# Substitutions in a nanobody against an Lrp/AsnC family regulator

The target, from a Halobacteria Lrp/AsnC family transcriptional regulator: MDMANIRLNDADEAILQHLRDGRVTAAFLAKRTDWEREYLTQRLIRLDEHDLVQNLEGVGLYELLDEPVQA

The starting nanobody: EVQLLESGGGEVQPGGSLRLSCAASGFTISENYMSWYRQAPGKQREWVSVITTSGRTYYAESVKGRFTISRDNAKNTLYLQMSSLRAEDTAVYYCAKPNDGGDPGRGGPQFYWGQGTLVTVKP

Structure prediction before any mutation:
């Protein structure tokens, strides 16, 4: 069974782009993007649930686990 | 039309419990990552908890073990059961539905928010 990637929106792609440069928080991303910190938090949680990113120590510092395969 | 209506807030002693409700209309809560946020006086709104479409739950570290997010799909209602309340939990609590349209701010909000319900934990 092929494992399909989750559907990514523009915020998800911005998050993943920044993660290729290093670990991020939602607060950091909010200063670097047009999305609100609260929205970025929800997107990060979703990416973590699908094993694309990891919340380090549960403190909201995220790192990239795998690069997504484009649909 | 997406609508979210929080209730259940009030005053409580330290160590007390409250259950917040968020009645949703215009969409199905089980098809969305539904969240609770809170805003204490003088602070930025902060994330509290989320329940995913598959039913998994996640919590901010400050509330883990004390708060439980849940939903009743038949009533289309989101809940936050709060226990062991502390003074620092005093805030207006909001439920939230994300806008997954991919370009927030161009024709709609990033989240749909309720009006909030105030929780006050007495000192």
């Amino acid at each position: 069974m092929d494992m399909a990637n989750i559907r990514l929106n523009d915020a998800d792609e911005a998050i993943l782009q920044h993660l290729r440069d290093g670990r991020v928080t939602a607060a950091f991303l909010a200063k670097r993007t047009d999305w609100e910190r609260e929205y970025l938090t929800q997107r990060l949680i979703r990416l973590d649930e699908h094993d694309l990113v990891q919340n380090l120590e549960g403190v909201g510092l995220y790192e990239l686990l795998d690069e997504p395969v484009q649909a | 039309e997406v609508q979210l209506l929080e209730s259940g807030g009030g005053e409580v002693q330290p160590g007390g419990s409250l259950r917040l409700s968020c009645a949703a209309s215009g969409f199905t809560i089980s098809e969305n990552y539904m969240s609770w946020y809170r805003q204490a006086p003088g602070k930025q709104r902060e994330w509290v908890s989320v329940i995913t479409t598959s039913g998994r739950t996640y919590y901010a570290e400050s509330v883990k073990g004390r708060f439980t997010i849940s939903r009743d799909n038949a009533k289309n209602t989101l809940y936050l059961q709060m226990s062991s309340l502390r003074a620092e939990d005093t805030a207006v609590y909001y439920c939230a539905k994300p806008n997954d349209g991919g370009d927030p701010g161009r024709g709609g909000p990033q989240f749909y928010w309720g009006q909030g319900t105030l929780v006050t934990v007495k000192p």

The site comprises the target's helical residues D10, R37, E38, Y39, T41, Q42, R43, I45, R46, E49 and H50, and its loop residues N9, D34, W35 and E36. Numbering runs sequentially along each chain, without an antibody scheme.

All structures and binding effects here are computed, not measured. Each mutant is built from and compared with the reference, the best design so far.

## D100W

Problem: Is D100W in CDR3 predicted to be beneficial, detrimental or neutral?

Solution: Detrimental. Binder D100 forms a salt bridge with target R43, which a bulky, uncharged tryptophan cannot replace. The mutant has no reliably modelled complex, and the starting design remains the reference.

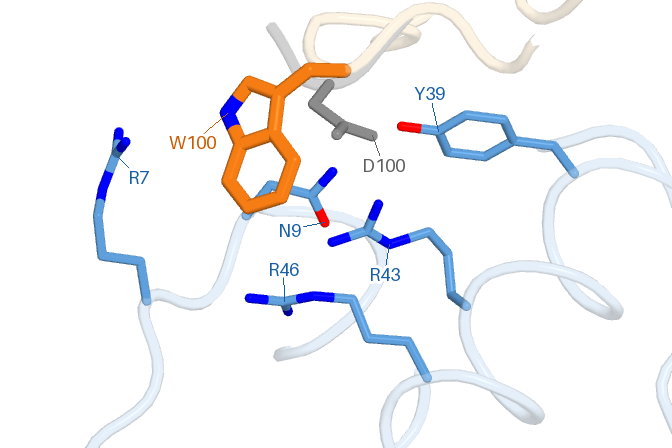
D100W near target Y39, R43 and R46, with the old side chain gray, the new one orange and target residues blue. Throughout, dashed lines are the polar contacts of just the one model drawn; the text goes by what most predictions agree on, which may be fewer bonds.

## Q110H

Problem: What is the call on Q110H in CDR3: keep, cut or indifferent?

Solution: Cut; predicted binding worsens. The glutamine lies against target W35, E36 and Y39 and hydrogen-bonds to the E36 backbone. A histidine ring may not reproduce that reach, though the mutant's placement is too uncertain to tell.

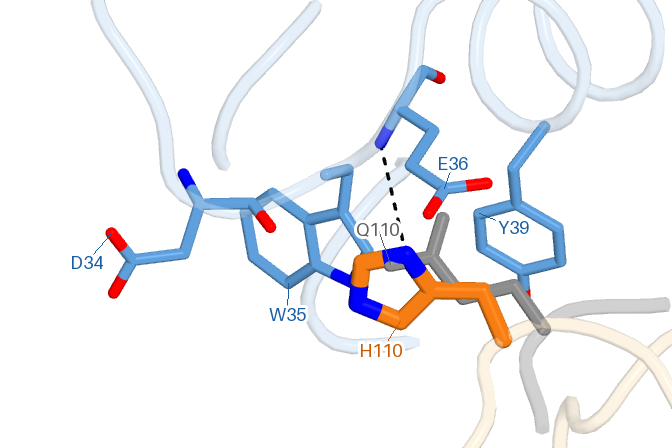
Q110H beside target D34, W35, E36 and Y39.

## P104G

Problem: Does P104G in CDR3 compromise recognition of the target?

Solution: No, predicted recognition improves, and this mutant becomes the reference. Proline's packing against target Y39 gives way to a hydrogen bond from the glycine backbone to target W35.

Binder G102 gains a backbone-to-backbone hydrogen bond with target D10, and binder D103 no longer sits near that like charge. Farther off, binder R56 gains a salt bridge with target E49, while binder W47 loses its packing against target T41. Glycine's flexibility plausibly lets the loop settle into a better shape.

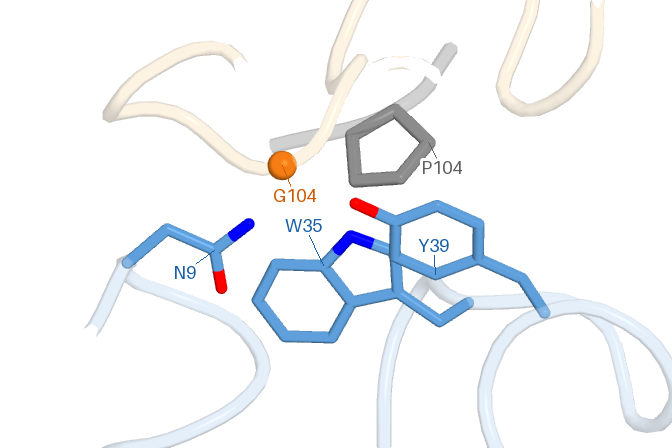
P104G near target N9, W35 and Y39, with the old binder overlaid on the new pose.

## G104N

Problem: If G104N were made, would binding suffer?

Solution: Yes, it is predicted to suffer, so glycine stays. Asparagine hydrogen-bonds to target W35 and Y39 and rests against the latter, but binder G101 and G102 lose their backbone bonds to target N9 and D10. Those losses apparently outweigh the local gains.

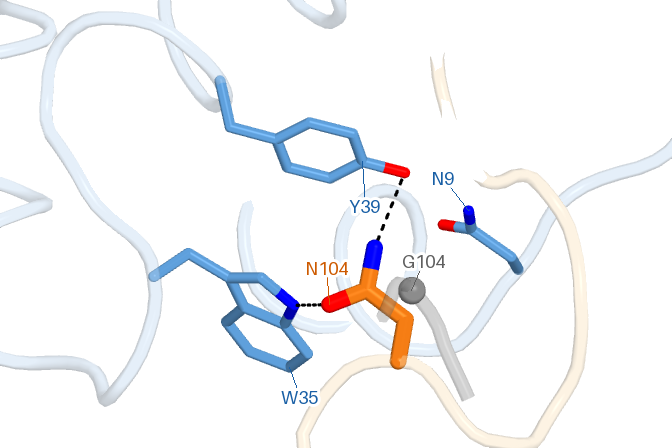
G104N with target N9, W35 and Y39.

## F111M

Problem: If F111M in CDR3 were adopted, would it be worth keeping?

Solution: Yes, predicted binding improves greatly, and it joins the reference. Phenylalanine contacts target E38, Y39 and Q42, whereas methionine keeps only Y39. However, binder R45 gains a backbone hydrogen bond to target R37 and a salt bridge with target E38, and binder Y33 meets target E49. The slimmer, flexible side chain may let the surrounding surfaces fit together better.

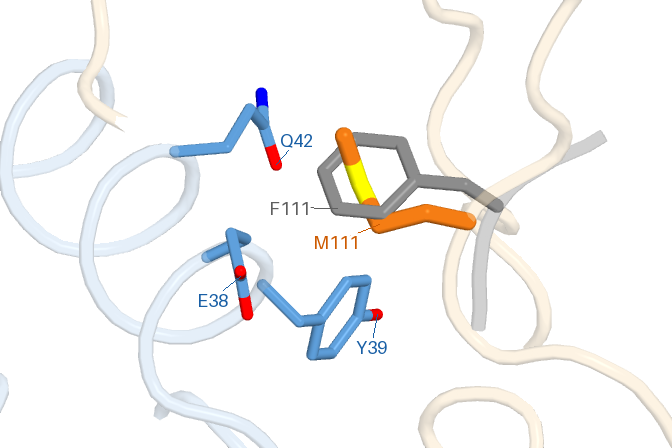
F111M beside target E38, Y39 and Q42.

## I29F

Problem: Which label fits I29F in CDR1: beneficial, detrimental or neutral?

Solution: Neutral in the prediction, so the reference keeps isoleucine. Neither side chain touches the target consistently. New contacts appear elsewhere, from binder Y37 to target Q42 and binder M111 to target E38, without a clear benefit.

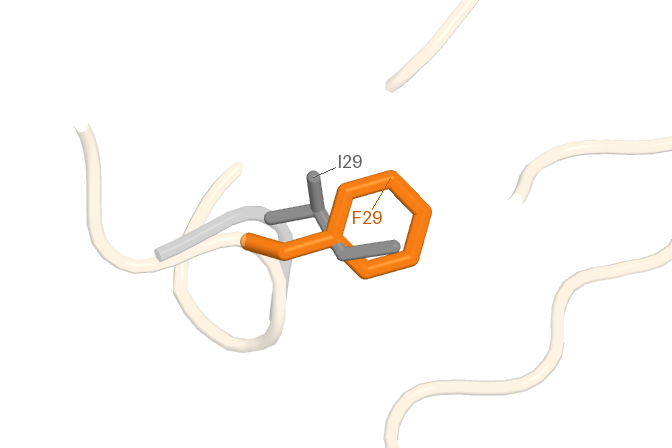
I29F, with no target residue near enough to draw.

## Y58H

Problem: Keep, cut or indifferent for Y58H in CDR2?

Solution: Keep; modelled binding improves, giving a new reference. Tyrosine leans against target E49, whereas histidine hydrogen-bonds to it. Binder Y33 and T52 lose their own hydrogen bonds to that glutamate, suggesting that one well-placed donor can serve a carboxylate better than several less suitable ones.

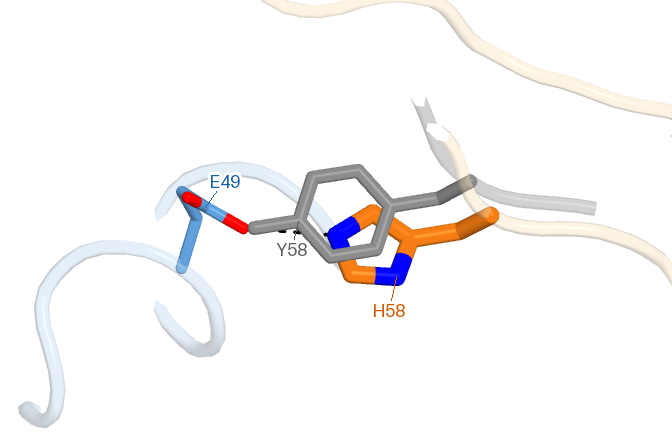
Y58H next to target E49.

## D100T

Problem: Is recognition compromised by D100T in CDR3?

Solution: Yes, severely in the prediction, so aspartate stays. Threonine is small and polar but lacks the charge that pairs with target R43. That is a likely cause, although no trustworthy pose emerges to confirm it.

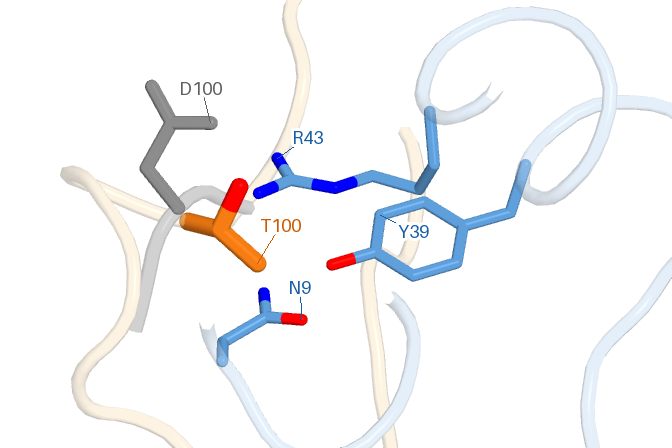
D100T overlaid on the reference pose, near target N9, Y39 and R43.

## S35A

Problem: Would binding suffer with S35A in CDR1?

Solution: No, it is expected to improve, and alanine is carried forward. Serine makes no lasting target contact, and alanine only grazes target Q42. Meanwhile, binder Y37 gains packing and a hydrogen bond with that glutamine, and binder P98 meets target Y39, though binder Y33 leaves target E49. Removing the hydroxyl may help neighbouring groups close around the target helix.

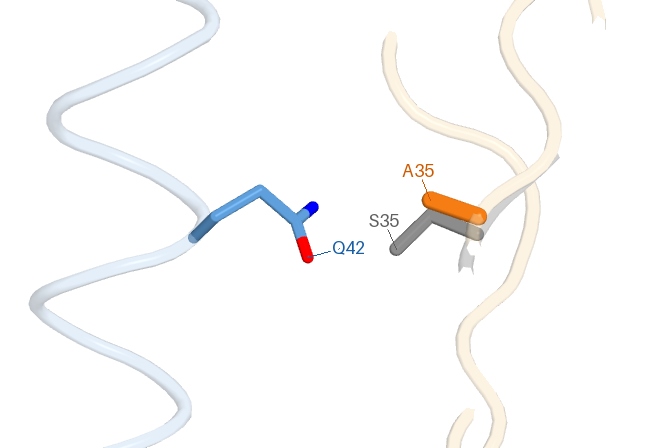
S35A beside target Q42.

## Y33H

Problem: Would Y33H in CDR1 be worth keeping?

Solution: No, predicted binding declines sharply. Tyrosine rests against target R46, but the smaller histidine scarcely reaches it, and binder H58 loses its hydrogen bond to target E49. A broad aromatic ring probably offers the arginine a better surface.

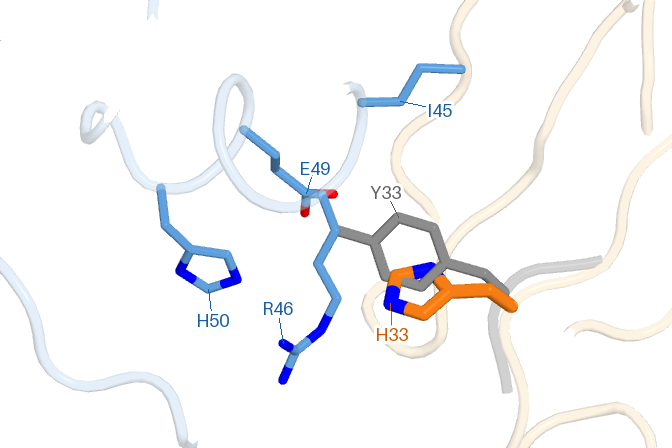
Y33H among target I45, R46, E49 and H50.

## Q110E

Problem: Is Q110E in CDR3 beneficial, detrimental or neutral?

Solution: Strongly detrimental to predicted binding, so glutamine stays. Glutamate preserves the packing against target W35, E36 and Y39 and the bond to the E36 backbone, but loses the bond to the target D34 backbone. Binder R45 also loses its salt bridge with target E38. Trading an amide donor for a negative charge likely suits this acidic stretch poorly.

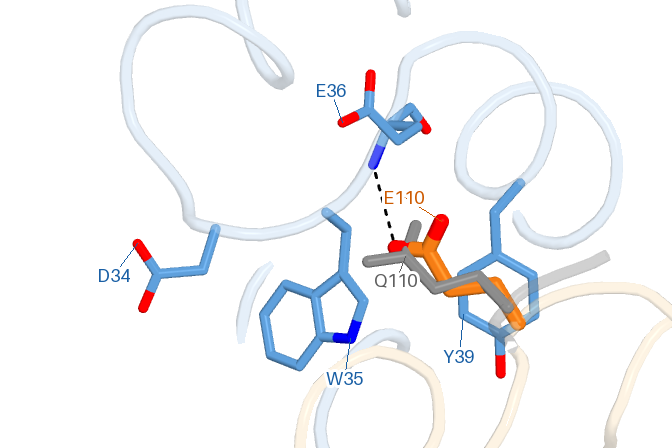
Q110E with target D34, W35, E36 and Y39.

## G104F

Problem: What is the call on G104F in CDR3: keep, cut or indifferent?

Solution: Cut; computed binding is far worse. The backbone bond to target W35 disappears, and phenylalanine finds no stable partner. The nanobody shifts, separating binder G101 from target N9 and loosening binder T52 and R56 from target E49. The original arrangement seems to have no room for the ring.

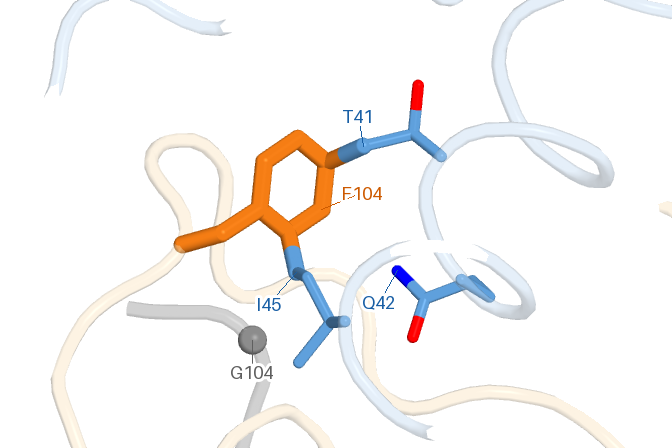
G104F with target T41, Q42 and I45, the old binder overlaid on the new pose.

## D100R

Problem: Does D100R in CDR3 compromise recognition?

Solution: Yes, predicted recognition falls steeply, and the substitution is dropped. Arginine puts a positive charge where aspartate pairs with target R43, and the complex cannot be placed with confidence. Repulsion may contribute, but losing the negative charge is what all the replacements here share.

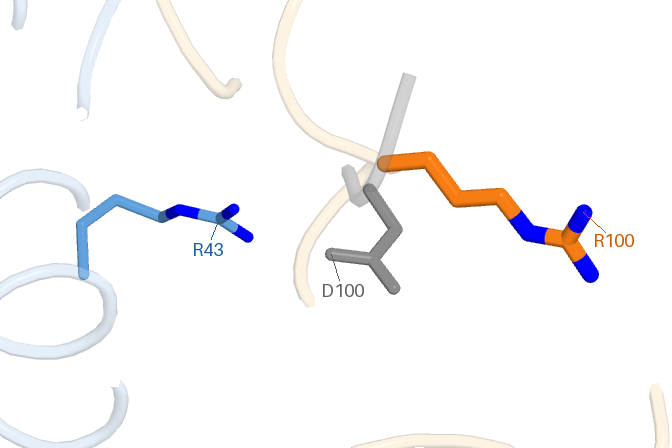
D100R overlaid on the reference pose, beside target R43.

## N99V

Problem: If N99V were made in CDR3, would binding suffer?

Solution: Yes, heavily in the prediction, so asparagine stays. Binder N99 hydrogen-bonds to target Y39 through its backbone. Valine branches close to the main chain and might distort it, but there is no dependable structure to check.

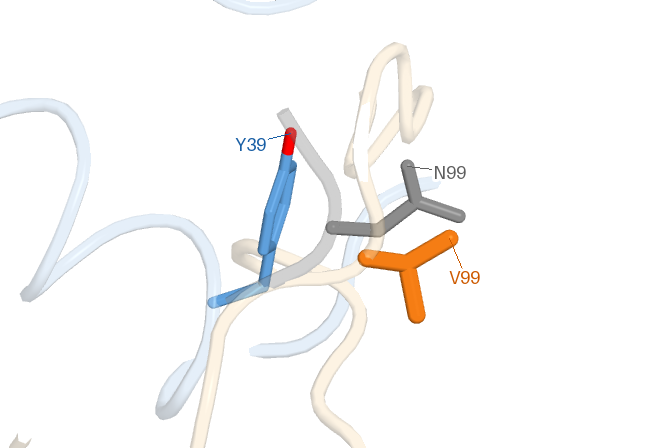
N99V overlaid on the reference pose, beside target Y39.

## P98R

Problem: If adopted, would P98R in CDR3 earn its place?

Solution: No, expected binding declines greatly. Proline nestles against target Y39 and Q42, while the mutant's binding mode is unresolved. A long, charged arginine probably sacrifices both the compact fit and proline's restraint on the loop.

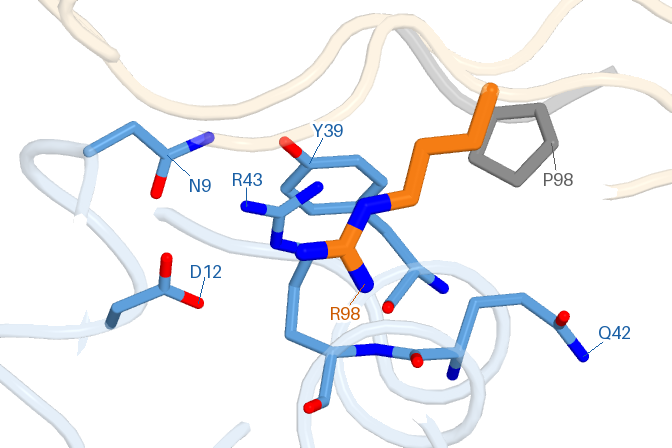
P98R overlaid on the reference pose, near target Y39, Q42 and R43.

## T52K

Problem: Beneficial, detrimental or neutral: which describes T52K in CDR2?

Solution: Highly detrimental, as modelled, so threonine stays. It sits against target E49, and although lysine could in principle form a salt bridge there, no convincing complex results. With binder R56 and H58 already engaging that glutamate, lysine may add crowding and surplus charge.

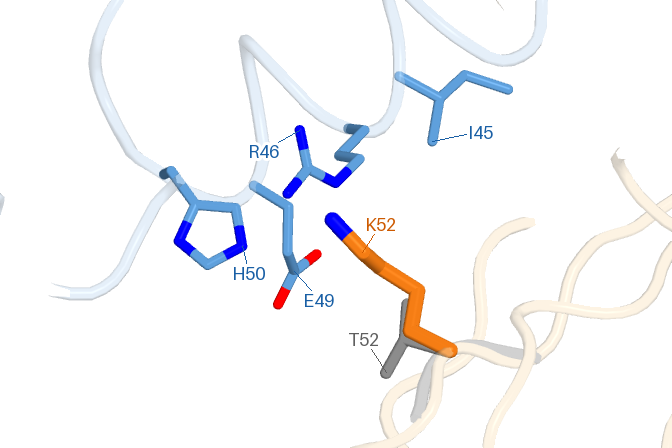
T52K overlaid on the reference pose, near target I45, R46, E49 and H50.

## N99L

Problem: Keep, cut or indifferent for N99L in CDR3?

Solution: Cut; predicted binding worsens. The backbone hydrogen bond to target Y39 survives, so the contacts do not explain the decline. Since valine also fares poorly, the polar asparagine may support the loop's shape in a way hydrophobic residues cannot.

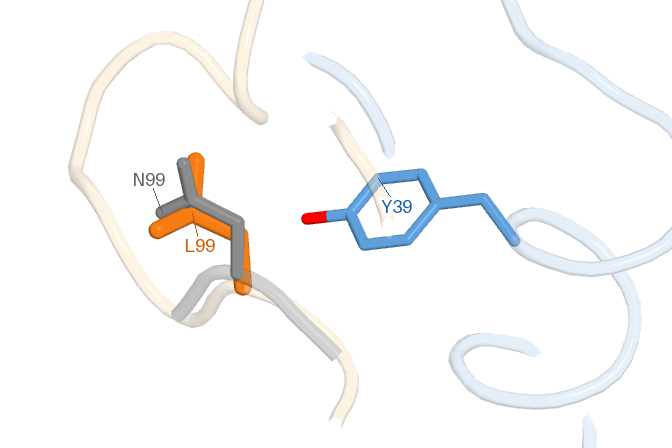
N99L next to target Y39.

## M111W

Problem: Does M111W in CDR3 impair recognition?

Solution: Yes, the predicted loss is large, and methionine stays. In the current reference it fits against target Y39 and Q42; tryptophan leaves the pose uncertain. Together with phenylalanine's poorer showing, this suggests a space ill suited to rigid aromatic rings.

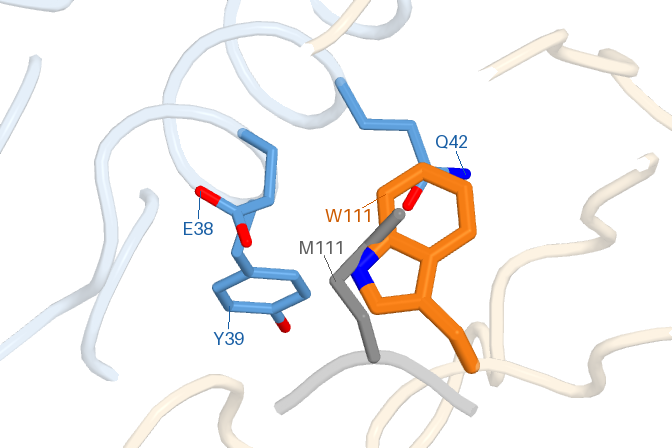
M111W with target E38, Y39 and Q42.

## G104D

Problem: Would binding suffer if G104D were made in CDR3?

Solution: Yes, modelled binding weakens, and glycine stays. Aspartate contacts target N9, W35 and Y39 and hydrogen-bonds to the backbone of target D10 and A11, but approaches D10's negative charge. Binder G101 and G102 lose their backbone bonds to the target, and binder R106 leaves target W35. As with asparagine, new side-chain contacts seem to cost the loop better ones.

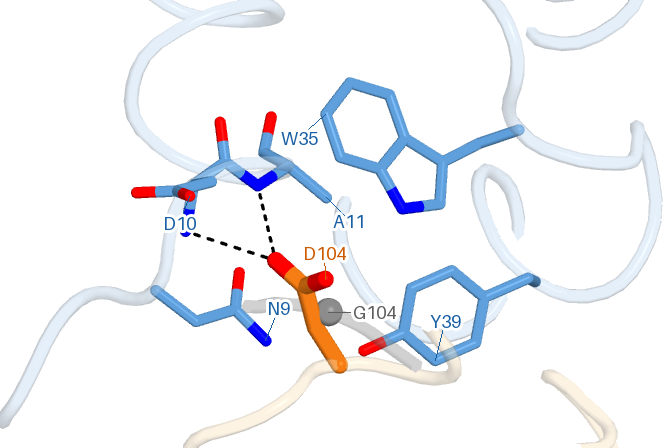
G104D among target N9, D10, A11, W35 and Y39.

## What this target wants

The best design carries S35A, Y58H, P104G and F111M. Its interface is modelled with confidence, and its predicted binding is far better than the starting nanobody's.

Its sequence: EVQLLESGGGEVQPGGSLRLSCAASGFTISENYMAWYRQAPGKQREWVSVITTSGRTHYAESVKGRFTISRDNAKNTLYLQMSSLRAEDTAVYYCAKPNDGGDGGRGGPQMYWGQGTLVTVKP

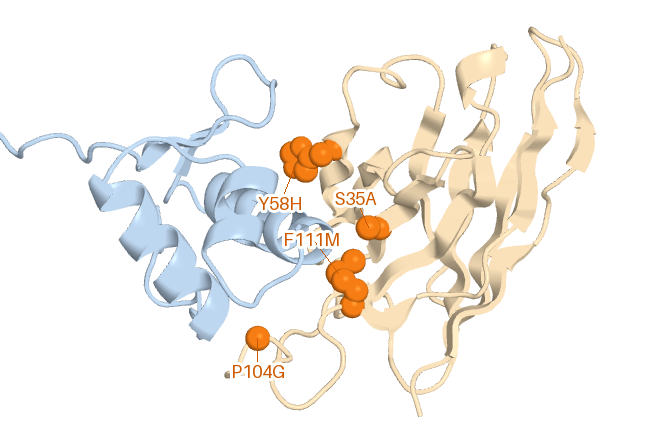
The final complex, with the target pale blue, the binder pale orange and the substituted side chains as orange spheres.

In CDR3, the predictions favor compact proline at 98 and flexible methionine at 111 against target Y39 and Q42, asparagine at 99, and a negative charge at 100 for target R43. They also favor glycine at 104, which appears to let the loop's backbone reach target N9, D10 and W35, and glutamine's neutral amide at 110 for the backbone of target D34 and E36.

Elsewhere they favor tyrosine at 33 against target R46, small alanine at 35, and threonine at 52 with histidine at 58 around target E49. Binder framework residues Y37, R45, W47 and W113 also line the interface, though no substitution tests them.

The changes to avoid, by these predictions, are a side chain at binder position 104, loss of the acid at 100, a negative charge at 110, histidine at 33 or 110, hydrophobic residues at 99, long cations at 52 or 98, and aromatic bulk at 111.